# A helical minibinder against a Sphingomonas response regulator

The target is a response regulator from Sphingomonas, or possibly one domain of it.

Target sequence: MRILLVEDEPAVREELCEFLELRGFAVCAVGDVKNAVQALQEGWRPCALLTDFNLPDGSGLDLIRTIRHSLKFGPEVAPALLMTGHTDLTEQVRLALAQEQVAMLTKPLDPAALLQMLWPATVRTSR

Starting minibinder, 74 residues: DERFRRAYRRKLERLRRIIDVMEKDKKPPKRVKDLARFRFNLFRPYYYEFLPGPGSEEGLRLLEKAEKVLEENQ

Predicted complex (target, then binder):
Amino acid sequence: MRILLVEDEPAVREELCEFLELRGFAVCAVGDVKNAVQALQEGWRPCALLTDFNLPDGSGLDLIRTIRHSLKFGPEVAPALLMTGHTDLTEQVRLALAQEQVAMLTKPLDPAALLQMLWPATVRTSR
Amino acid sequence: DERFRRAYRRKLERLRRIIDVMEKDKKPPKRVKDLARFRFNLFRPYYYEFLPGPGSEEGLRLLEKAEKVLEENQ
């Protein structure tokens, strides 16, 4: 099961990547929108996109929109999970998430909630 | 599994270090508090998945200390 992880904080990126890999996920971990798009262009095809809302070079929500509306990538990338802080979760953001049918995880992340949202890709089907 | 035991050790040490930093800083920055909470949340599943094991008493003491320090720095 392949994940594209987009997280700009290096410690969180490394430690979350390790957590997922120990549970059998293949993870491509990048720090910004540019490198996320580059990974897709180079052939990384995730079963799930996990991204921060705030990235150094843009919004994770805009990244999801770009990927989903791309003729090259769109049908192959689902689900998308957005990692948000409570202060980032305004009514405007909530409405946009509903429009794009994007699941969200509030920060600081709860690993049990993360694994539950990745359920179709969990270790249960791959030992 | 030796890989899980090594990962457990790394997560224990990372949590311990940031909790020690928070204890020494009377007003830790928000970024430090957020990272500490993330590491606390991440460490718990490692702890519970490897019980009983070498260092589980140390892990329990760290969880109890970390929870207290995090509550004091909400």
């Amino acid at each position: 099961m392949r994940i594209l992880l987009v997280e700009d904080e290096p410690a969180v990126r490394e430690e979350l990547c390790e957590f997922l890999e120990l549970r059998g996920f293949a993870v491509c971990a990048v720090g910004d929108v540019k490198n996320a798009v580059q990974a897709l262009q180079e052939g990384w095809r995730p079963c799930a996109l996990l991204t921060d809302f705030n990235l150094p070079d843009g919004s994770g929500l805009d990244l999801i929109r770009t990927i989903r509306h791309s003729l090259k990538f769109g049908p192959e990338v689902a689900p998308a999970l957005l990692m948000t802080g409570h202060t980032d979760l305004t009514e405007q953001v909530r409405l946009a998430l509903a429009q794009e049918q994007v699941a969200m995880l509030t920060k600081p992340l709860d690993p049990a909630a993360l694994l539950q949202m990745l359920w179709p890709a969990t270790v249960r089907t791959s030992r | 599994d030796e890989r899980f035991r090594r990962a457990y050790r790394r997560k224990l040490e990372r949590l311990r270090r940031i909790i020690d930093v928070m204890e020494k800083d009377k007003k830790p920055p928000k970024r430090v508090k957020d990272l500490a909470r993330f590491r606390f949340n991440l460490f718990r599943p490692y702890y519970y998945e490897f019980l009983p094991g070498p260092g589980s008493e140390e892990g329990l003491r760290l969880l109890e200390k970390a929870e207290k320090v995090l509550e004091e720095n909400q």

The site on the target combines a helical face, where acidic E15 and E18 lie beside nonpolar V12, F19 and L22 and basic R23, with loops carrying E9 and P108 to D110. The binder meets it with helices 1 and 2. Every structure here, and every gain, loss or lack of change in binding, is a computational estimate rather than a measurement.

## The target's loop and nonpolar face

Candidate 1 carries E2→R and N41→Y. Binder E2, in helix 1, has no steady partner, while N41, in helix 2, hydrogen-bonds to the backbone of target L109. With these mutations in place, the target is predicted to be engaged far worse than by the starting design. No reliable bound arrangement emerges, so contacts cannot show which mutation is responsible.

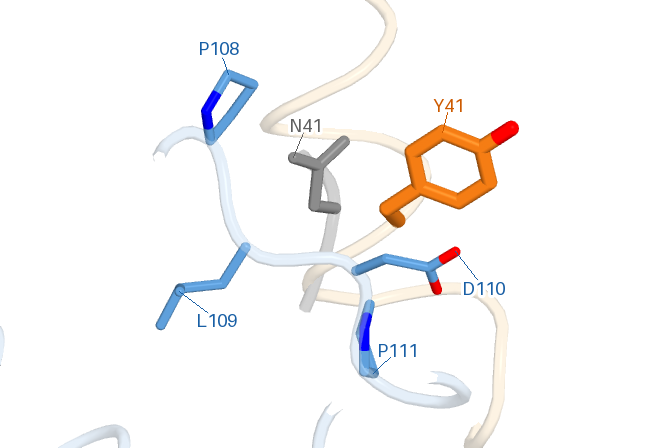
N41→Y beside target P108 to P111, with the old side chain gray, the new one orange and target residues blue. Throughout, dashed lines are the polar contacts of just the one model drawn; a bond that most other predictions lack is treated as absent in the text.

Candidate 2 makes F4→L in helix 1 and F38→H in helix 2. The first ring rests on target L22, the second on target V12 and E15. When introduced into this binder, the pair severely impairs predicted binding. The complex is too uncertain to inspect, but polar histidine may be a poor cover for the target's valine.

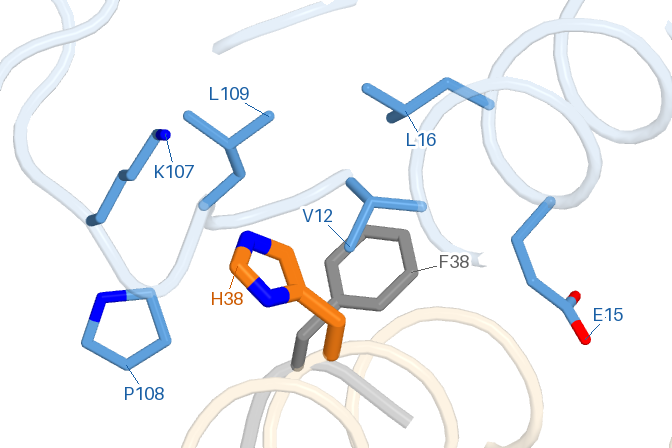
F38→H among target V12, E15, L16 and L109.

## The acidic patch and its neighbors

Candidate 3 combines F4→W, next to target L22, with R14→E. Binder R14 reaches from helix 1 to form salt bridges with target E14, E15 and E18. Upon these mutations, the complex is expected to form far less readily. The binder finds no convincing placement, plausibly because a negative charge now faces a cluster of glutamates.

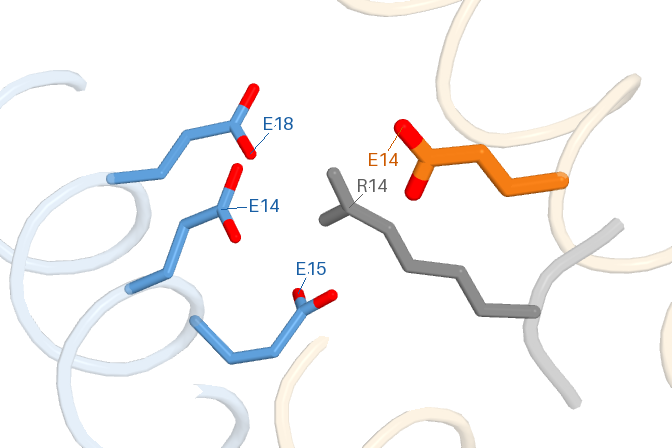
R14→E opposite target E14, E15 and E18.

Candidate 4 alters helix 2 with L42→Q and E49→S. The leucine lies against target E15 and F19, and the glutamate pairs with target R23. The variant's modelled grip loosens sharply, leaving no trustworthy structure. Burying a polar amide and giving up a salt bridge could each be costly.

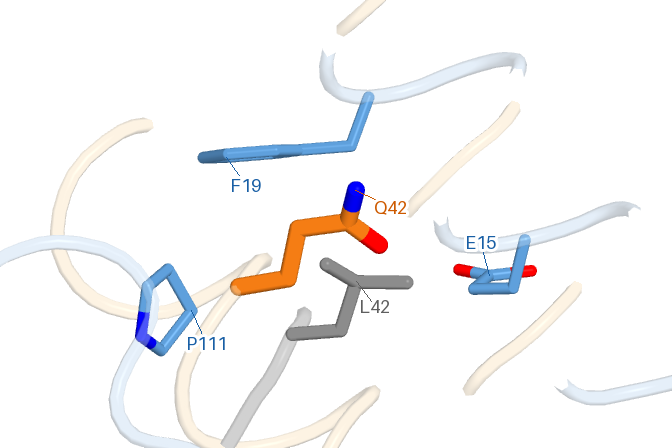
L42→Q near target E15, F19 and P111.

Candidate 5 joins R14→E, at the acidic patch, to R37→T and Y46→I in helix 2. Binder R37 leans on target P108, and Y46 covers target F19 and L22. With all three in place, predicted engagement is far poorer than for the starting design. The new contacts are unresolved, though lost aromatic surface may compound charge repulsion.

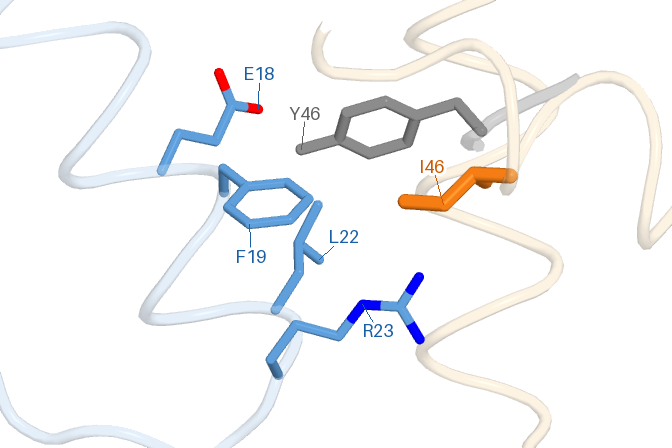
Y46→I beside target F19, L22 and R23.

Candidate 6 places R31→L, F38→M and R39→E in helix 2. The arginines form salt bridges with target E9 and E15 respectively, and the ring contacts target V12 and E15. Together these mutations greatly weaken computed binding, and no dependable complex results. A likely contributor is the loss of charge pairing, with an acid now facing target E15.

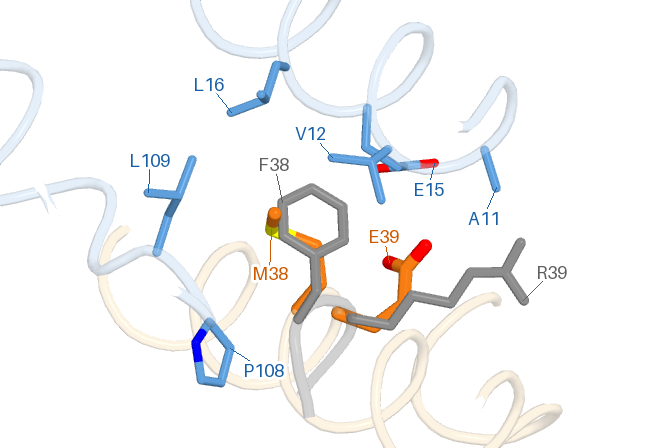
F38→M and R39→E near target A11, V12, E15 and L16.

Candidate 7 has F4→G, R14→E and K33→R. The first two positions meet target L22 and the acidic patch, while K33, in helix 2, makes no lasting contact. The complex is predicted to assemble much less readily, with no clear geometry. Every candidate carrying R14→E has fared similarly, which suggests repulsion, although the mutation never appears alone.

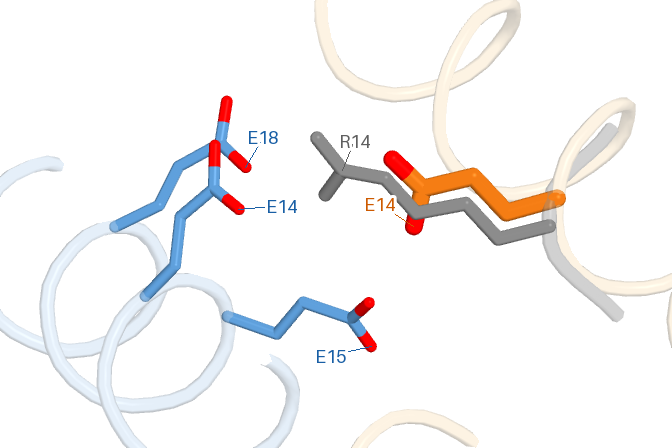
R14→E by target E14, E15 and E18, with the variant superimposed on the earlier design's pose.

## Around target F19, L22 and R23

Candidate 8 brings F4→M, P29→S and P45→A. Binder F4 touches target L22, P29 sits in a loop without a steady partner, and P45, in helix 2, meets target F19 and P111. The predicted grip tightens greatly, and this becomes the best design so far, with all three mutations carried forward.

Binder M4 now spans target L22 and R23, and A45 stays against target F19. Binder N41 gains a hydrogen bond to the backbone of target P108, while R14 loses its salt bridge to target E18. Alanine supplies the backbone NH that proline lacks and may steady helix 2, while flexible methionine may fit the edge of the site better. Their contributions cannot be separated.

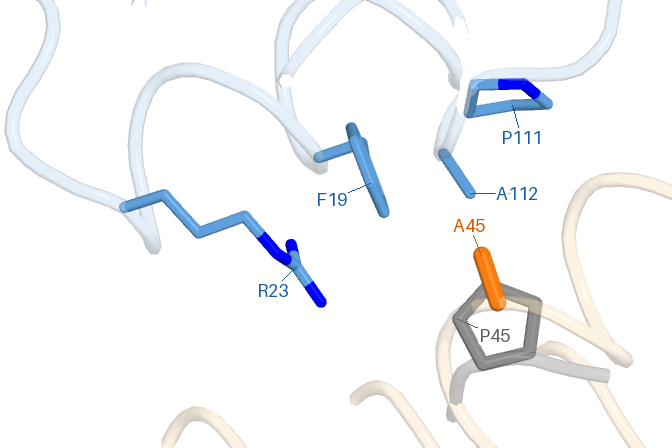
P45→A beside target F19, P111 and A112.

Candidate 9 adds R3→H in helix 1 and L35→E and E49→M in helix 2. The old residues contact target L22, A11 and R23 respectively, the last through a salt bridge. With these in place, the target is expected to be held far less well than by the best design so far. Placement is uncertain, but removing a charge pair and adding an acid near an acidic surface are plausible penalties.

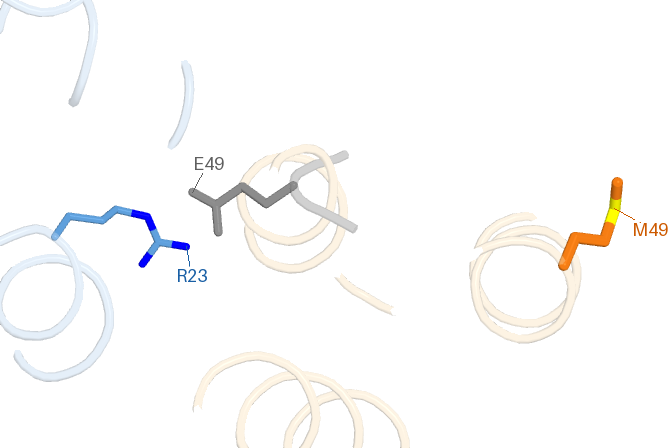
E49→M opposite target R23, with the variant overlaid on the earlier design's pose.

## Between the target's helix and loop

Candidate 10 carries K11→R, K33→R and F38→L. Binder K11, in helix 1, touches target E15 and pairs with target E18, K33 has no regular partner, and F38 covers target V12 and E15. Introduced together, they impair predicted binding.

Binder R11 pairs with both glutamates, and L38 keeps the ring's partners while reaching target L16. Other contacts appear too, but binder A45 leaves target F19 and N41 loses its bond to target P108. The binder may sit differently on the smaller leucine, and added salt bridges apparently do not compensate.

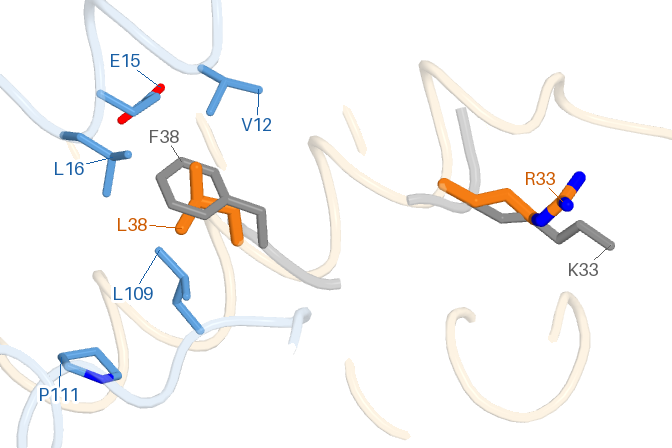
F38→L and K33→R, with target V12, E15, L16 and L109.

Candidate 11 makes R44→Y and A45→P in helix 2, where the arginine forms a salt bridge with target D110 and the alanine touches target F19. Upon these mutations, the modelled complex forms far less readily. Binder Y44 finds no stable partner, and although P45 still meets target F19, the bond from N41 to target P108 disappears. The lost charge pair and a proline-strained helix may both contribute.

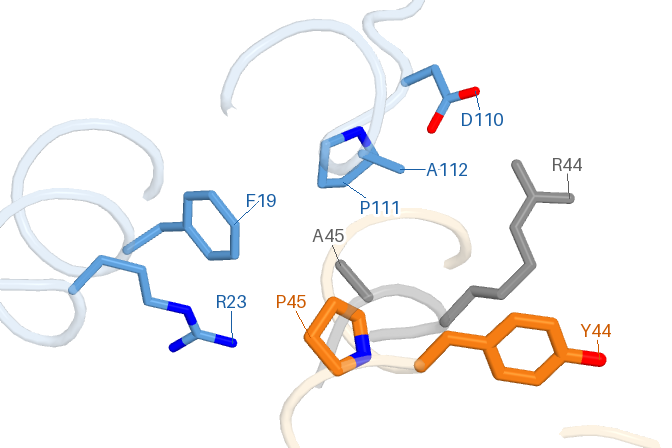
A45→P and R44→Y near target F19, D110 and P111.

## The flanks of the site

Candidate 12 combines M4→L, A7→N and E49→Y. Binder M4 rests on target L22 and R23, A7 in helix 1 just grazes target E18 and L22, and E49 pairs with target R23. The computed grip slackens greatly, and no credible arrangement is found. Tyrosine cannot replace glutamate's charge, and the larger residue at position 7 might crowd the interface.

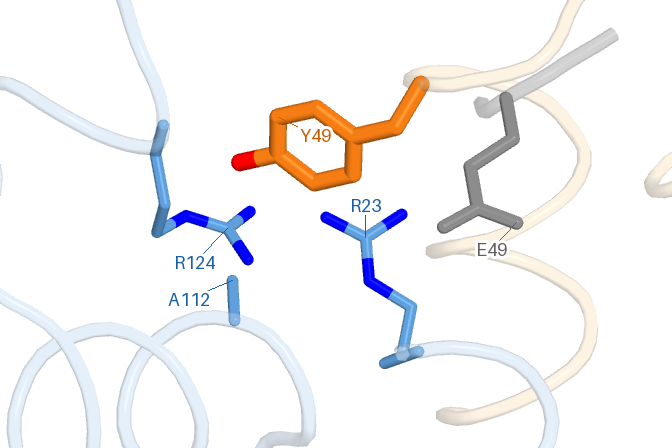
E49→Y with target R23, A112 and R124.

Candidate 13 introduces L35→W, over target A11, and F38→V, over target V12 and E15. With both in place, predicted engagement falls far below that of the best design so far. Contacts cannot be assigned, but tryptophan may be too bulky, and valine, a short residue that suits helices poorly, may leave a gap.

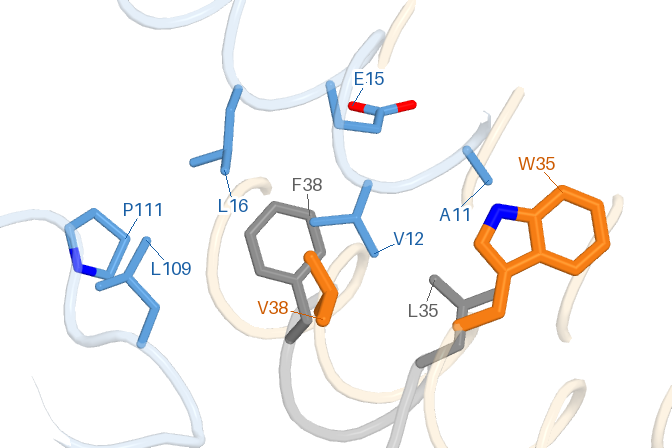
F38→V and L35→W beside target A11, V12, E15 and L16.

Candidate 14 makes R31→Y and R39→Y, replacing the helix 2 arginines that pair with target E9 and E15. When introduced into this binder, they improve predicted binding, and both are carried forward in the new best design so far.

Binder Y31 lies against target E9 and hydrogen-bonds to it, while Y39 rests on target E15. Binder D34 now reaches target P108 and F38 reaches target L16, although L35 leaves target A11 and N41 loses its bond to target P108. Glutamate offers methylene groups as well as a charge, and the rings may profit from covering them.

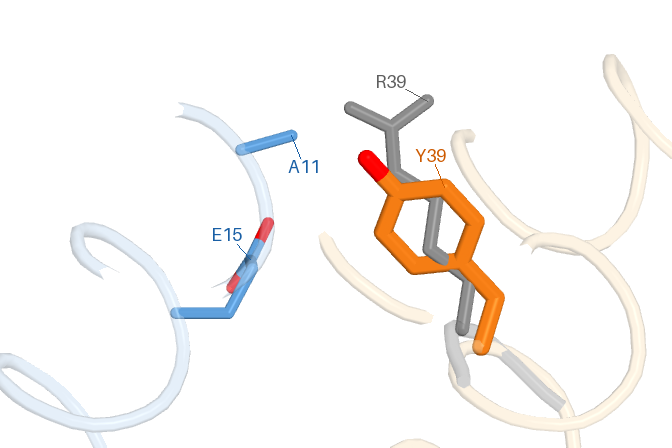
R39→Y next to target A11 and E15.

## The polar contacts at the rim

Candidate 15 has R3→Q, R44→N and A45→S. Binder R3 lies on target L22, R44 pairs with target D110, and A45 fits against target F19 and A112. Upon these mutations, the complex is expected to form much less readily. None of the new residues holds a contact. The amides may be too short to stand in for arginine, and serine too polar for its surroundings.

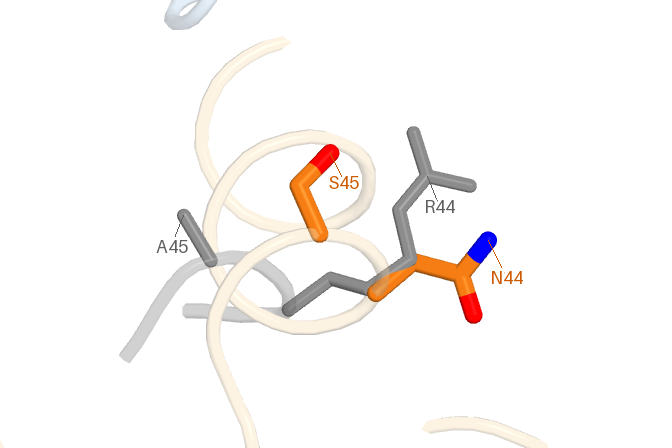
A45→S and R44→N, with the old binder overlaid on the new pose and no target residue near enough to draw.

Candidate 16 pairs R14→L with Y48→H. The arginine forms a salt bridge with target E15, whereas the tyrosine, in helix 2, has no consistent target contact. The predicted grip becomes far looser, without a well-defined complex. This suggests that positive charge at position 14 is useful in itself, though an indirect effect of the histidine remains possible.

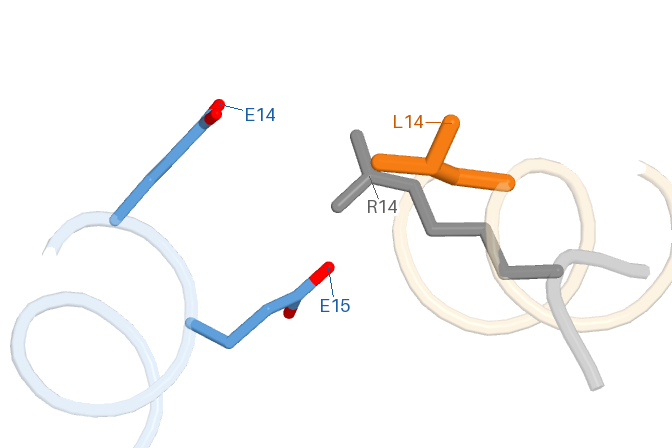
R14→L by target E14 and E15, with the variant superimposed on the earlier design's pose.

Candidate 17 carries Y31→R, N41→Y and Y47→F, all in helix 2. Binder Y31 hydrogen-bonds to target E9, N41 bonds to the backbone of target L109 and touches target D110, and Y47 has no steady partner. With these in place, the target is predicted to be engaged about as well as by the best design so far, which is retained.

Binder R31 regains its salt bridge to target E9, Y41 lies on target P108 and D110, and F38 loses contact with target L109. Ring packing may substitute for the backbone hydrogen bond. Since N41→Y is tolerated here, the result for candidate 1 may reflect E2→R or the different surrounding sequence.

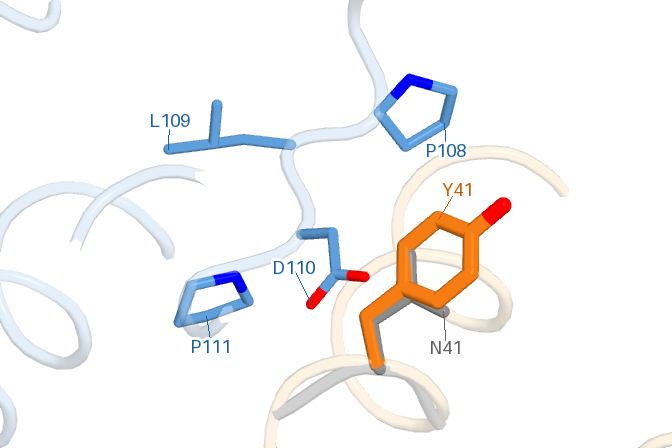
N41→Y against target P108, L109, D110 and P111.

## The whole interface

The best design overall is candidate 14. It carries F4→M, P29→S, R31→Y, R39→Y and P45→A, has a confidently modelled interface, and is predicted to bind far better than the starting design.

Final sequence: DERMRRAYRRKLERLRRIIDVMEKDKKPSKYVKDLARFYFNLFRAYYYEFLPGPGSEEGLRLLEKAEKVLEENQ

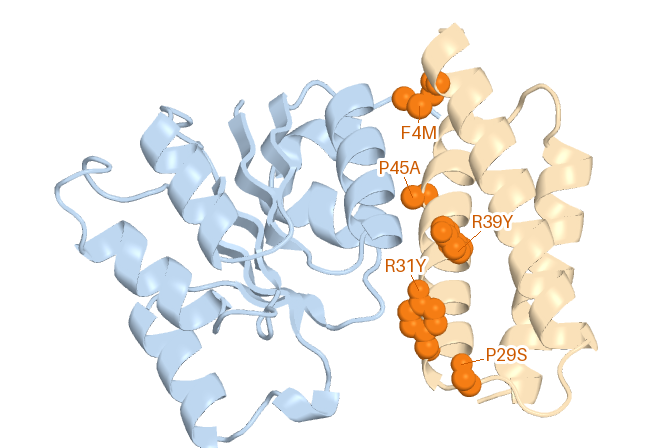
The final complex, with the target pale blue, the binder pale orange and side chains that differ from the start as orange spheres.

Because the mutations come in groups, preferences at single positions are inferences. The predictions favor a nonpolar center on binder helix 2: phenylalanine at 38 over target V12, L16 and L109, with leucine at 42, a small alanine at 45 and an aromatic residue at 46 around target F19. Methionine at 4 extends this cover to target L22 and R23.

Around that center, they favor complementary charges: binder R10, K11 and R14 facing target E15 and E18, binder R44 facing target D110, and binder E49 facing target R23. Tyrosine suits position 39, while 31 appears to accept tyrosine or arginine, and 41 asparagine or, in some sequences, tyrosine. The predictions disfavor acids facing the target's glutamates, smaller or polar replacements for the large central side chains, proline or serine at 45, and loss of the charges at 14, 44 and 49.